# Substitutions in a helical minibinder against a bacterial DUF1905 protein

The starting design was a 64-residue, three-helix minibinder, modelled with its first helix lying across the strands and loops of a bacterial DUF1905 domain-containing protein.

Target sequence: MQFTGPLWYWRGPAPWYFVTVPAEHSVDLRAAAALVTYGWGMIPVRVTIGATVYTTSLFPREDLYVVPVKAGVRAAERLHEGDNVTLTLELRR

Starting binder: SEEDRQELQLRAAVFGFERVKKGGGPPPREVLALLRWLAENAVSASIRRVARQQAEEMEAWLAQ

The predicted pose of the binder on its target:
Amino acid sequence: MQFTGPLWYWRGPAPWYFVTVPAEHSVDLRAAAALVTYGWGMIPVRVTIGATVYTTSLFPREDLYVVPVKAGVRAAERLHEGDNVTLTLELRR
Amino acid sequence: SEEDRQELQLRAAVFGFERVKKGGGPPPREVLALLRWLAENAVSASIRRVARQQAEEMEAWLAQ
């Protein structure tokens, strides 16, 4: 699946950068999460942003999922808070 | 890297505690156990510090 959304900064207890997966994908992601035996509702993915490919897990947040975007990826792709990011997610396993 | 993995674990536990507070989420004992382990064993001081703060907050929340 591919989509574009803003990079936003979470000012929680462990601050980090995320892109929210559009709600139109939530049904498919919840179905994928139900098939994964590993707990806590996280979904292992491979992410492509520009020329950079990395692995992470989607986190359930409220009724949606969020994609963590690591510092190395942000540096390589020159991403800043508020930028629109186009990314491709591939479910792993 | 080990630090990258532990940062993901920390964020999973922090998000897990937020969900637990709302009446859902992963099993509370597992969340607290991971926070305590990271507080003692994470490779970076920043992960250990945040994990310790969150573990203390969760212990207080559970005691109510």
């Amino acid at each position: 699946m591919q989509f574009t959304g803003p990079l936003w900064y979470w000012r929680g207890p462990a601050p980090w950068y995320f892109v929210t997966v559009p709600a139109e994908h939530s049904v498919d992601l919840r179905a994928a999460a139900a098939l994964v035996t590993y707990g806590w509702g996280m979904i292992p993915v491979r992410v492509t942003i520009g020329a950079t490919v990395y692995t992470t897990s989607l986190f359930p947040r409220e009724d949606l999922y969020v994609v963590p975007v690591k510092a190395g990826v942000r540096a390589a792709e020159r991403l800043h808070e508020g930028d629109n990011v186009t990314l491709t997610l591939e479910l792993r396993r | 890297s080990e630090e990258d993995r532990q940062e993901l674990q920390l964020r999973a536990a922090v998000f897990g505690f937020e969900r637990v507070k709302k009446g859902g989420g992963p099993p509370p004992r597992e969340v607290l156990a991971l926070l305590r382990w990271l507080a003692e064993n994470a490779v970076s001081a920043s992960i250990r510090r945040v994990a310790r703060q969150q573990a203390e907050e969760m212990e207080a929340w559970l005691a109510q």

All structures and outcomes described here came from computation, and none was measured in the lab.

Helix 1 supplied most of the interface. Its Leu8 rested on target Phe59, Arg11 lay against target Trp16 and Phe59, and Phe15 sat among target Trp10, Phe18, Phe59 and Arg61. On one flank, binder Ala12, Pro26, Glu30, Val31 and Leu34 surrounded the target's loop residue Trp40, whose backbone accepted a hydrogen bond from binder Arg19. On the other, binder Leu10, Val14, Val50 and Gln54 met the target loop carrying Pro13 and Ala14.

Each mutant was made from, and compared with, the best design up to that point, called the incumbent.

## E30K

Reversing a charge in helix 2 with E30K left computed binding about the same. Glu30 had touched target Trp40 and hydrogen-bonded to it, while the lysine only grazed it, suggesting that this bond was dispensable. The starting design stayed the incumbent.

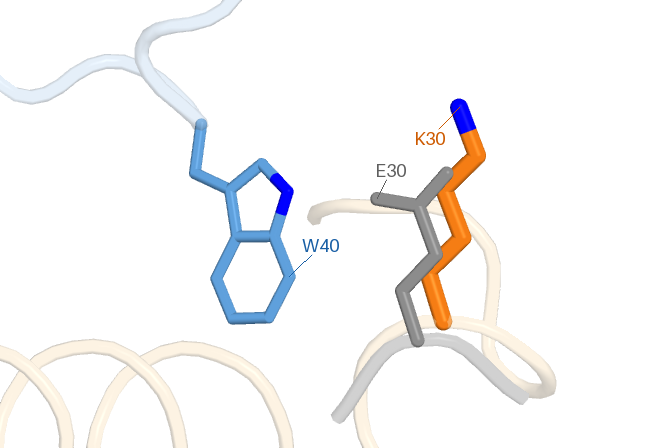
E30K is shown beside target Trp40, with the old side chain in gray, the new one in orange and the target in blue. Throughout, dashed lines are the polar contacts of just the one model drawn; the text counts only contacts that most of the models share.

## E30I

At the same position, E30I underperformed in silico and was dropped. The isoleucine could not be placed reliably, so the contacts did not explain the result. Since lysine had been tolerated, losing the hydrogen bond to target Trp40 was unlikely to be the whole cause.

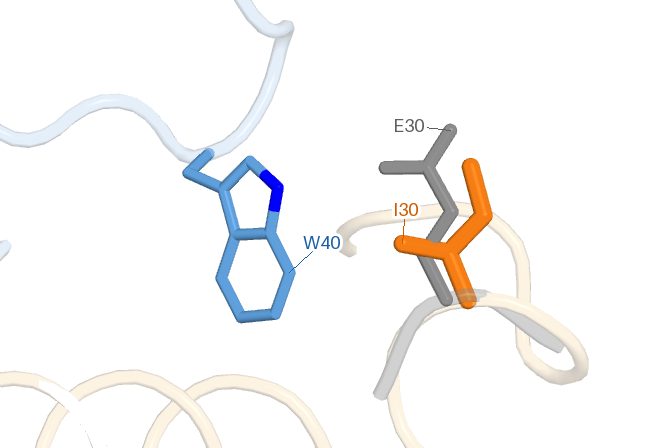
E30I is shown next to target Trp40.

## V50W

The helix 3 substitution V50W came out behind the starting design in the prediction. Val50 had rested against target Ala14, whereas the tryptophan's position was uncertain. A large indole may have been hard to accommodate beside that loop.

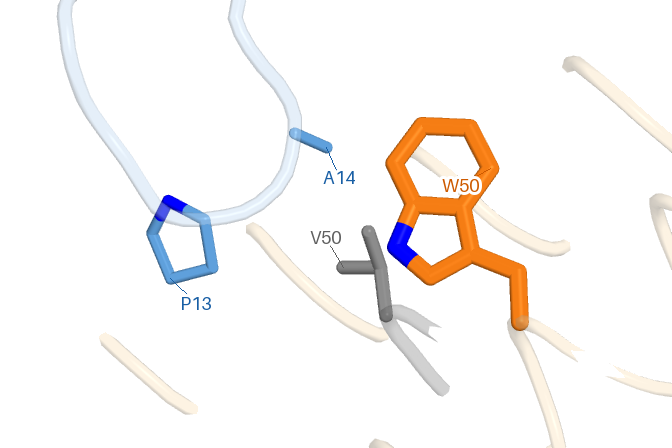
V50W is shown with target Pro13 and Ala14.

## R11F

R11F, in helix 1, ranked about level with the incumbent and was not kept. Phenylalanine retained the arginine's contacts with target Trp16 and Phe59 and added Ala14, Phe18 and Pro68. Binder Phe15 also reached target Val66, while binder Glu30 stopped packing against Trp40. A wider footprint alone did not improve predicted binding.

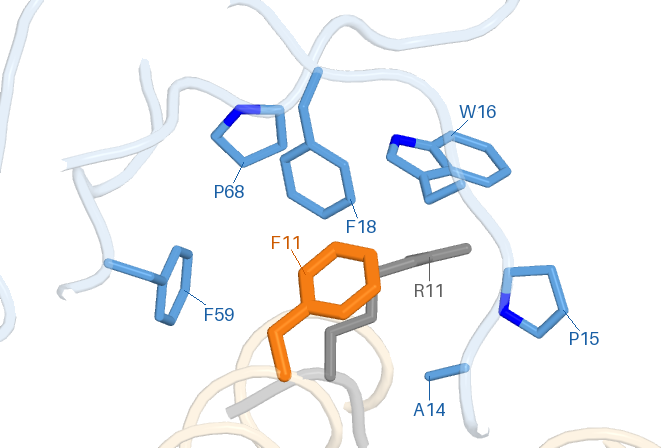
R11F is shown among target Ala14, Pro15, Trp16, Phe18, Phe59 and Pro68.

## L34M

With L34M in helix 2, the prediction hardly moved, and leucine was retained. Both side chains lay against target Trp40, and binder Ala13 now touched that residue too. The two similarly sized hydrophobic side chains appeared interchangeable here.

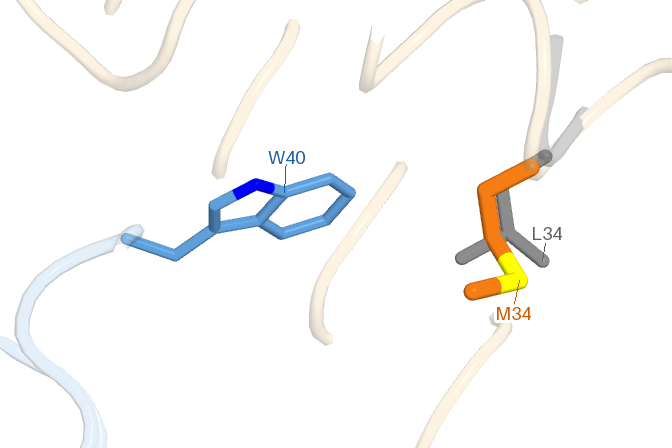
L34M is shown alongside target Trp40.

## R11I

Computed binding went up sharply with R11I, which became the incumbent. Isoleucine kept the contacts with target Trp16 and Phe59 and added Trp10 and Phe18. Elsewhere, binder Glu7 settled against target Trp16, and binder Val50 against Pro13.

A compact, branched hydrocarbon plausibly suited this aromatic patch better than a long, charged arginine, which is costly to shield from water. Shape probably mattered as well, because phenylalanine, though also hydrophobic, had brought no gain.

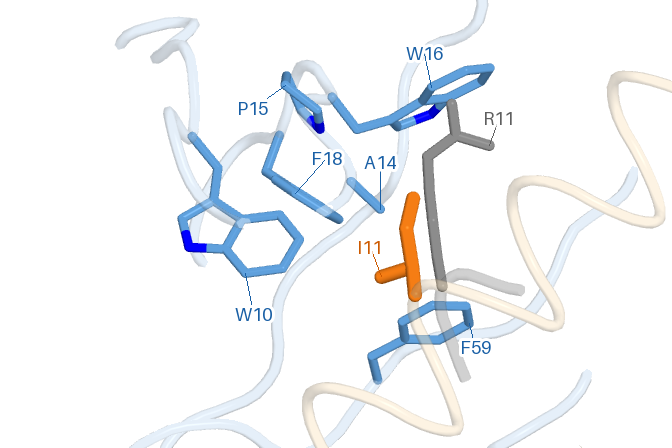
R11I is shown with target Trp10, Ala14, Pro15, Trp16, Phe18 and Phe59.

## F15W+P26A

The double mutant F15W+P26A was expected to be a much weaker binder than the incumbent. Trp15 kept the phenylalanine's partners, target Trp10, Phe18, Phe59 and Arg61, and added Val66. In the loop after helix 1, Ala26 did not maintain the proline's contact with target Trp40. Binder Arg19 also lost its hydrogen bond to the Trp40 backbone and its packing against target Pro60.

The larger ring may have shifted helix 1, or removing proline may have loosened the loop, but the two effects could not be separated.

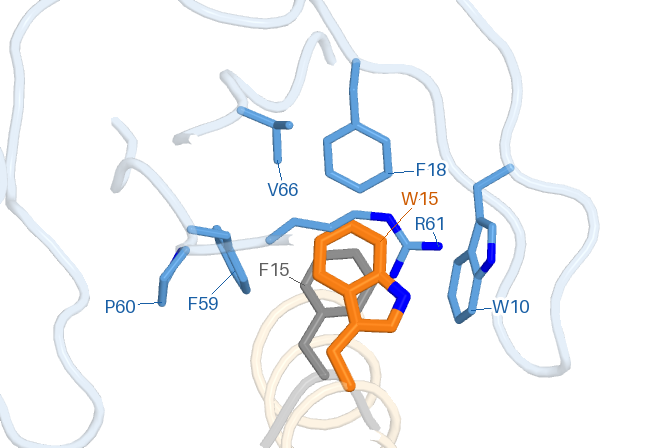
F15W is shown among target Trp10, Phe18, Phe59, Pro60, Arg61 and Val66.

## I11Y

I11Y ranked lower in the prediction, so Ile11 stayed. Tyrosine still met target Trp16, Phe18 and Phe59 but traded Trp10 for Pro68. Binder Glu7 came away from Trp16, and binder Phe15 gained target Val66. Both aromatic residues tried at position 11 reached Pro68, hinting that a flat ring sat differently in this patch than isoleucine did.

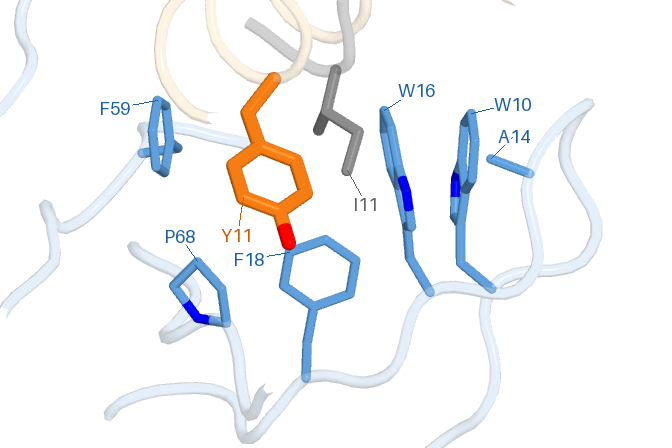
I11Y is shown with target Trp10, Ala14, Trp16, Phe18, Phe59 and Pro68.

## I11V+F15Y

Combining two helix 1 substitutions, I11V+F15Y came out far behind in the prediction. The shorter Val11 lost target Phe18 and picked up Ala14. Tyr15 kept target Trp10 and Arg61 but left Phe18 and Phe59 for Pro60, hydrogen-bonding to its backbone. Binder Arg19 lost its packing against Pro60, while binder Val14 gained Ala14.

Neither substituted residue now covered target Phe18. The new hydrogen bond apparently did not repay the lost aromatic packing, though neither substitution could be blamed alone.

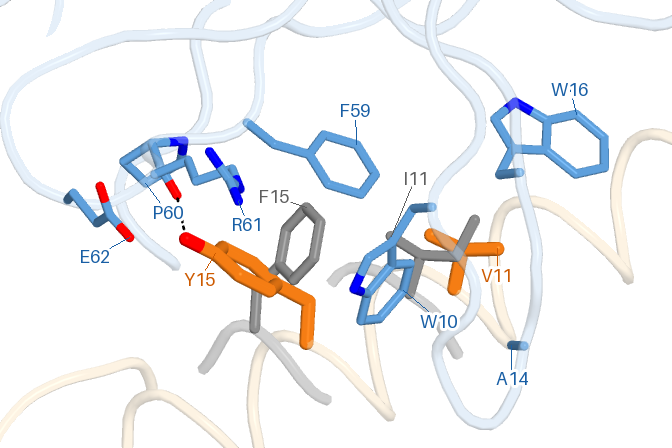
I11V+F15Y is shown with target Trp10, Ala14, Trp16, Phe59, Pro60, Arg61 and Glu62.

## D4E+A12D

D4E+A12D, also in helix 1, outperformed the incumbent in silico by a wide margin. Asp4 had only brushed target Trp16 and Lys70, whereas glutamate, longer by one methylene, formed a salt bridge with Lys70. Asp12 preserved the alanine's packing against target Trp40, Met42 and Phe59 and added a hydrogen bond to the Trp40 backbone. A short carboxylate is well suited to accepting such a bond from an exposed loop amide.

Further along the binder, Arg19 exchanged packing against target Pro60 for a hydrogen bond to its backbone, Lys22 formed a salt bridge with target Glu62, and Gln53 met target Pro13. Binder Glu30 lost its hydrogen bond to Trp40. Polar anchors around the hydrophobic center probably explained the gain, but the credit belonged to the pair. Both substitutions joined R11I in the new incumbent.

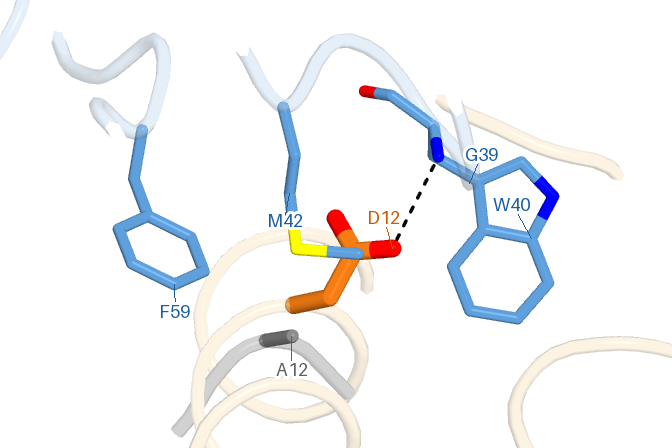
A12D is shown with target Gly39, Trp40, Met42 and Phe59.

## D12F

D12F sent computed binding steeply down. Phenylalanine still touched target Trp40, Met42 and Phe59, but its side chain could not make the backbone hydrogen bond. Binder Glu7 lost a hydrogen bond to target Trp16, and binder Leu10 and Val14 came off that ring, despite new packing by Leu8, Leu10 and Ile11 elsewhere. The added bulk may have changed how the whole helix was seated.

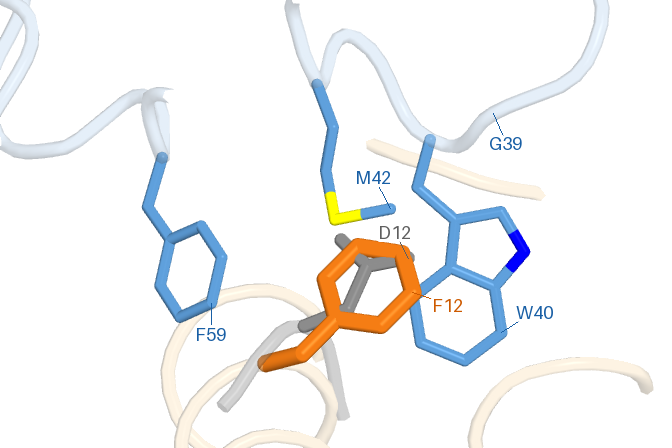
D12F is shown beside target Gly39, Trp40, Met42 and Phe59.

## Q53G

In helix 3, Q53G made little difference to the prediction and was not carried forward. Gln53 had leaned on target Pro13, while glycine made no consistent contact with the target. That peripheral contact seemed to contribute little.

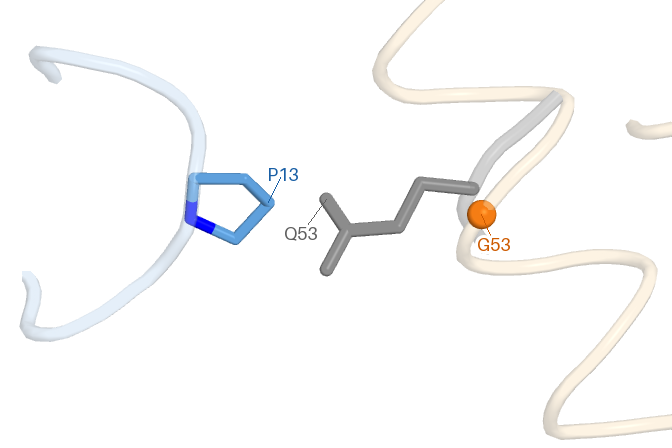
Q53G is shown near target Pro13.

## V14I

The helix 1 mutant V14I ranked far lower in silico. Like valine, isoleucine touched target Trp10 and Trp16, and it also reached Pro13. However, binder Ile11 lost target Phe18, and binder Gln53 lost Pro13. Even one extra carbon may have been enough to disturb the neighboring packing.

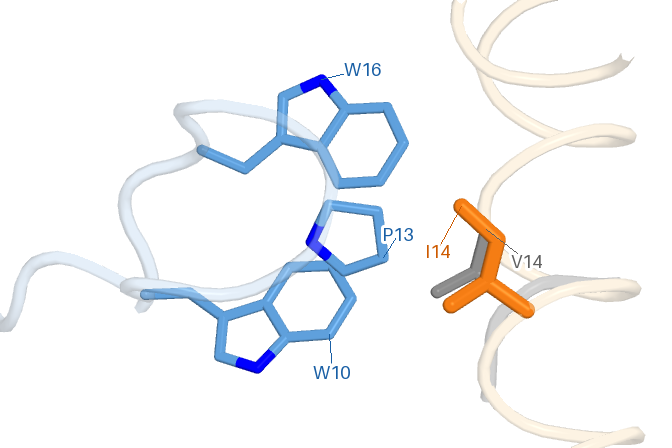
V14I is shown with target Trp10, Pro13 and Trp16.

## V14W

V14W was predicted to be a much weaker binder than the incumbent. Tryptophan kept target Trp10 but exchanged Trp16 for Pro13. Target Trp16 also lost its hydrogen bond with binder Glu7 and its contact with Leu10, and binder Gln53 left Pro13. As with isoleucine, the likely difficulty was limited room.

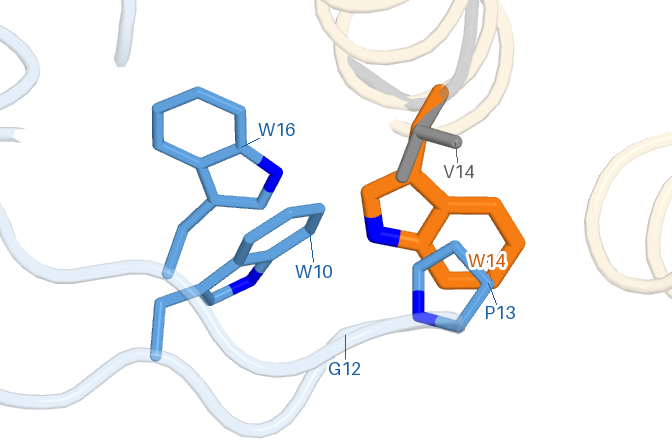
V14W is shown with target Trp10, Gly12, Pro13 and Trp16.

## D12H+V50Y

Spanning helices 1 and 3, D12H+V50Y underperformed heavily in silico. His12 kept the aspartate's packing partners and added target Gly39, hydrogen-bonding to that backbone instead of Trp40's. Tyr50 touched target Pro13 but lost the valine's contact with Ala14.

As in D12F, binder Glu7 lost its hydrogen bond to target Trp16, and binder Leu10 and Val14 left that ring. Larger residues had already fared poorly at each position, so either substitution could have contributed.

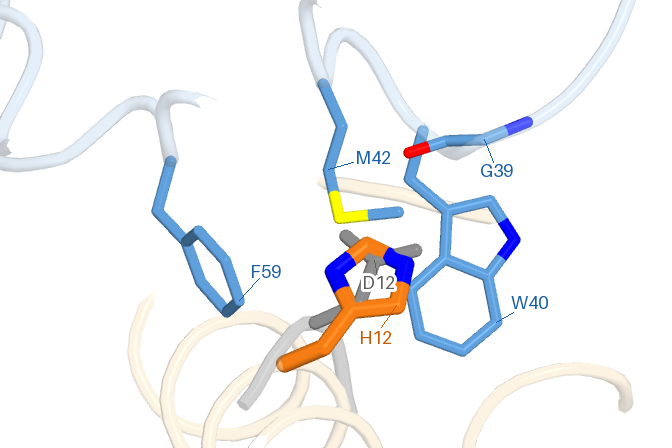
D12H is shown with target Gly39, Trp40, Met42 and Phe59.

## V14R

With V14R, computed binding fell far below the incumbent's. Arginine lay against target Trp10 and Pro13 and gave up the valine's contact with Trp16. Binder Glu7 lost its hydrogen bond to Trp16, and the salt bridges from binder Glu18 to target Arg61 and from binder Lys22 to target Glu62 disappeared. Charge may have added to the problem, but greater size was what every replacement for Val14 shared.

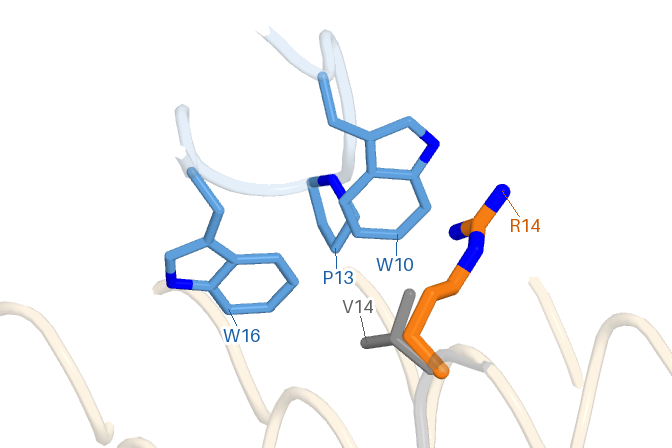
V14R is shown beside target Trp10, Pro13 and Trp16.

## L8H+F15V

L8H+F15V, both in helix 1, came out a long way behind in the prediction. His8 kept the leucine's contact with target Phe59 and added packing and hydrogen bonds with Thr56 and Ser57. Val15 retained only target Arg61, losing Trp10, Phe18 and Phe59. Binder Arg19 lost its bond to the target Pro60 backbone, and binder Gln53 left Pro13. Removing the ring from the aromatic patch was a plausible cause, although neither substitution was tested alone.

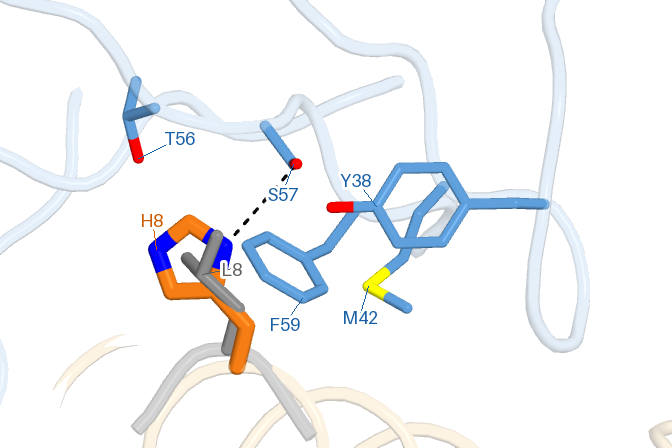
L8H is shown with target Tyr38, Met42, Thr56, Ser57 and Phe59.

## The final design: D4E+R11I+A12D

The best design overall carried D4E+R11I+A12D. It was expected to be a far stronger binder than the starting design, and its interface was modelled with confidence.

Final binder: SEEERQELQLIDAVFGFERVKKGGGPPPREVLALLRWLAENAVSASIRRVARQQAEEMEAWLAQ

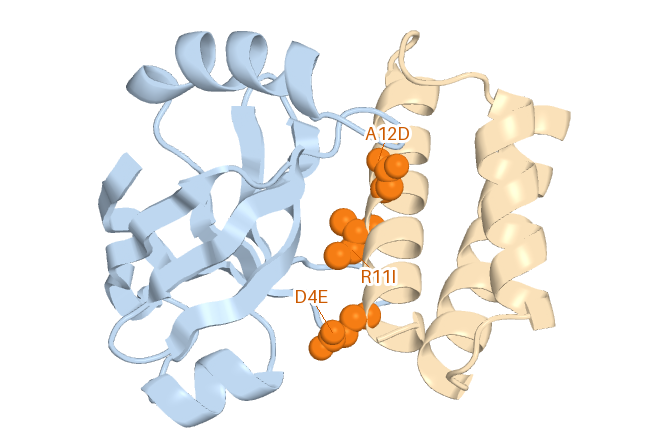
The final complex is shown with the target in pale blue, the binder in pale orange and the side chains changed by D4E+R11I+A12D as orange spheres.

## What this target wants from a binder

The predictions favored a helix with closely fitted hydrophobic side chains over target Trp10, Trp16, Phe18 and Phe59. On the binder, that meant isoleucine at 11, the small valine at 14 and phenylalanine at 15, with Leu8 alongside. The case for Phe15 was less direct, since it was only ever replaced in double mutants.

Around that center, they favored polar residues able to reach a partner. Binder Glu4 to target Lys70 and binder Asp12 to the target Trp40 backbone helped as a pair. The final model also linked binder Glu7 to target Trp16, Glu18 to Arg61, Lys22 to Glu62, and Arg19 to the Trp40 and Pro60 backbones. The binder's periphery tolerated lysine at 30, methionine at 34 and glycine at 53, though not isoleucine at 30 or tryptophan at 50.

The predictions argued against enlarging Val14, putting a ring at position 12, choosing arginine or an aromatic residue over Ile11, and giving up packing on the target's aromatic patch in exchange for new hydrogen bonds.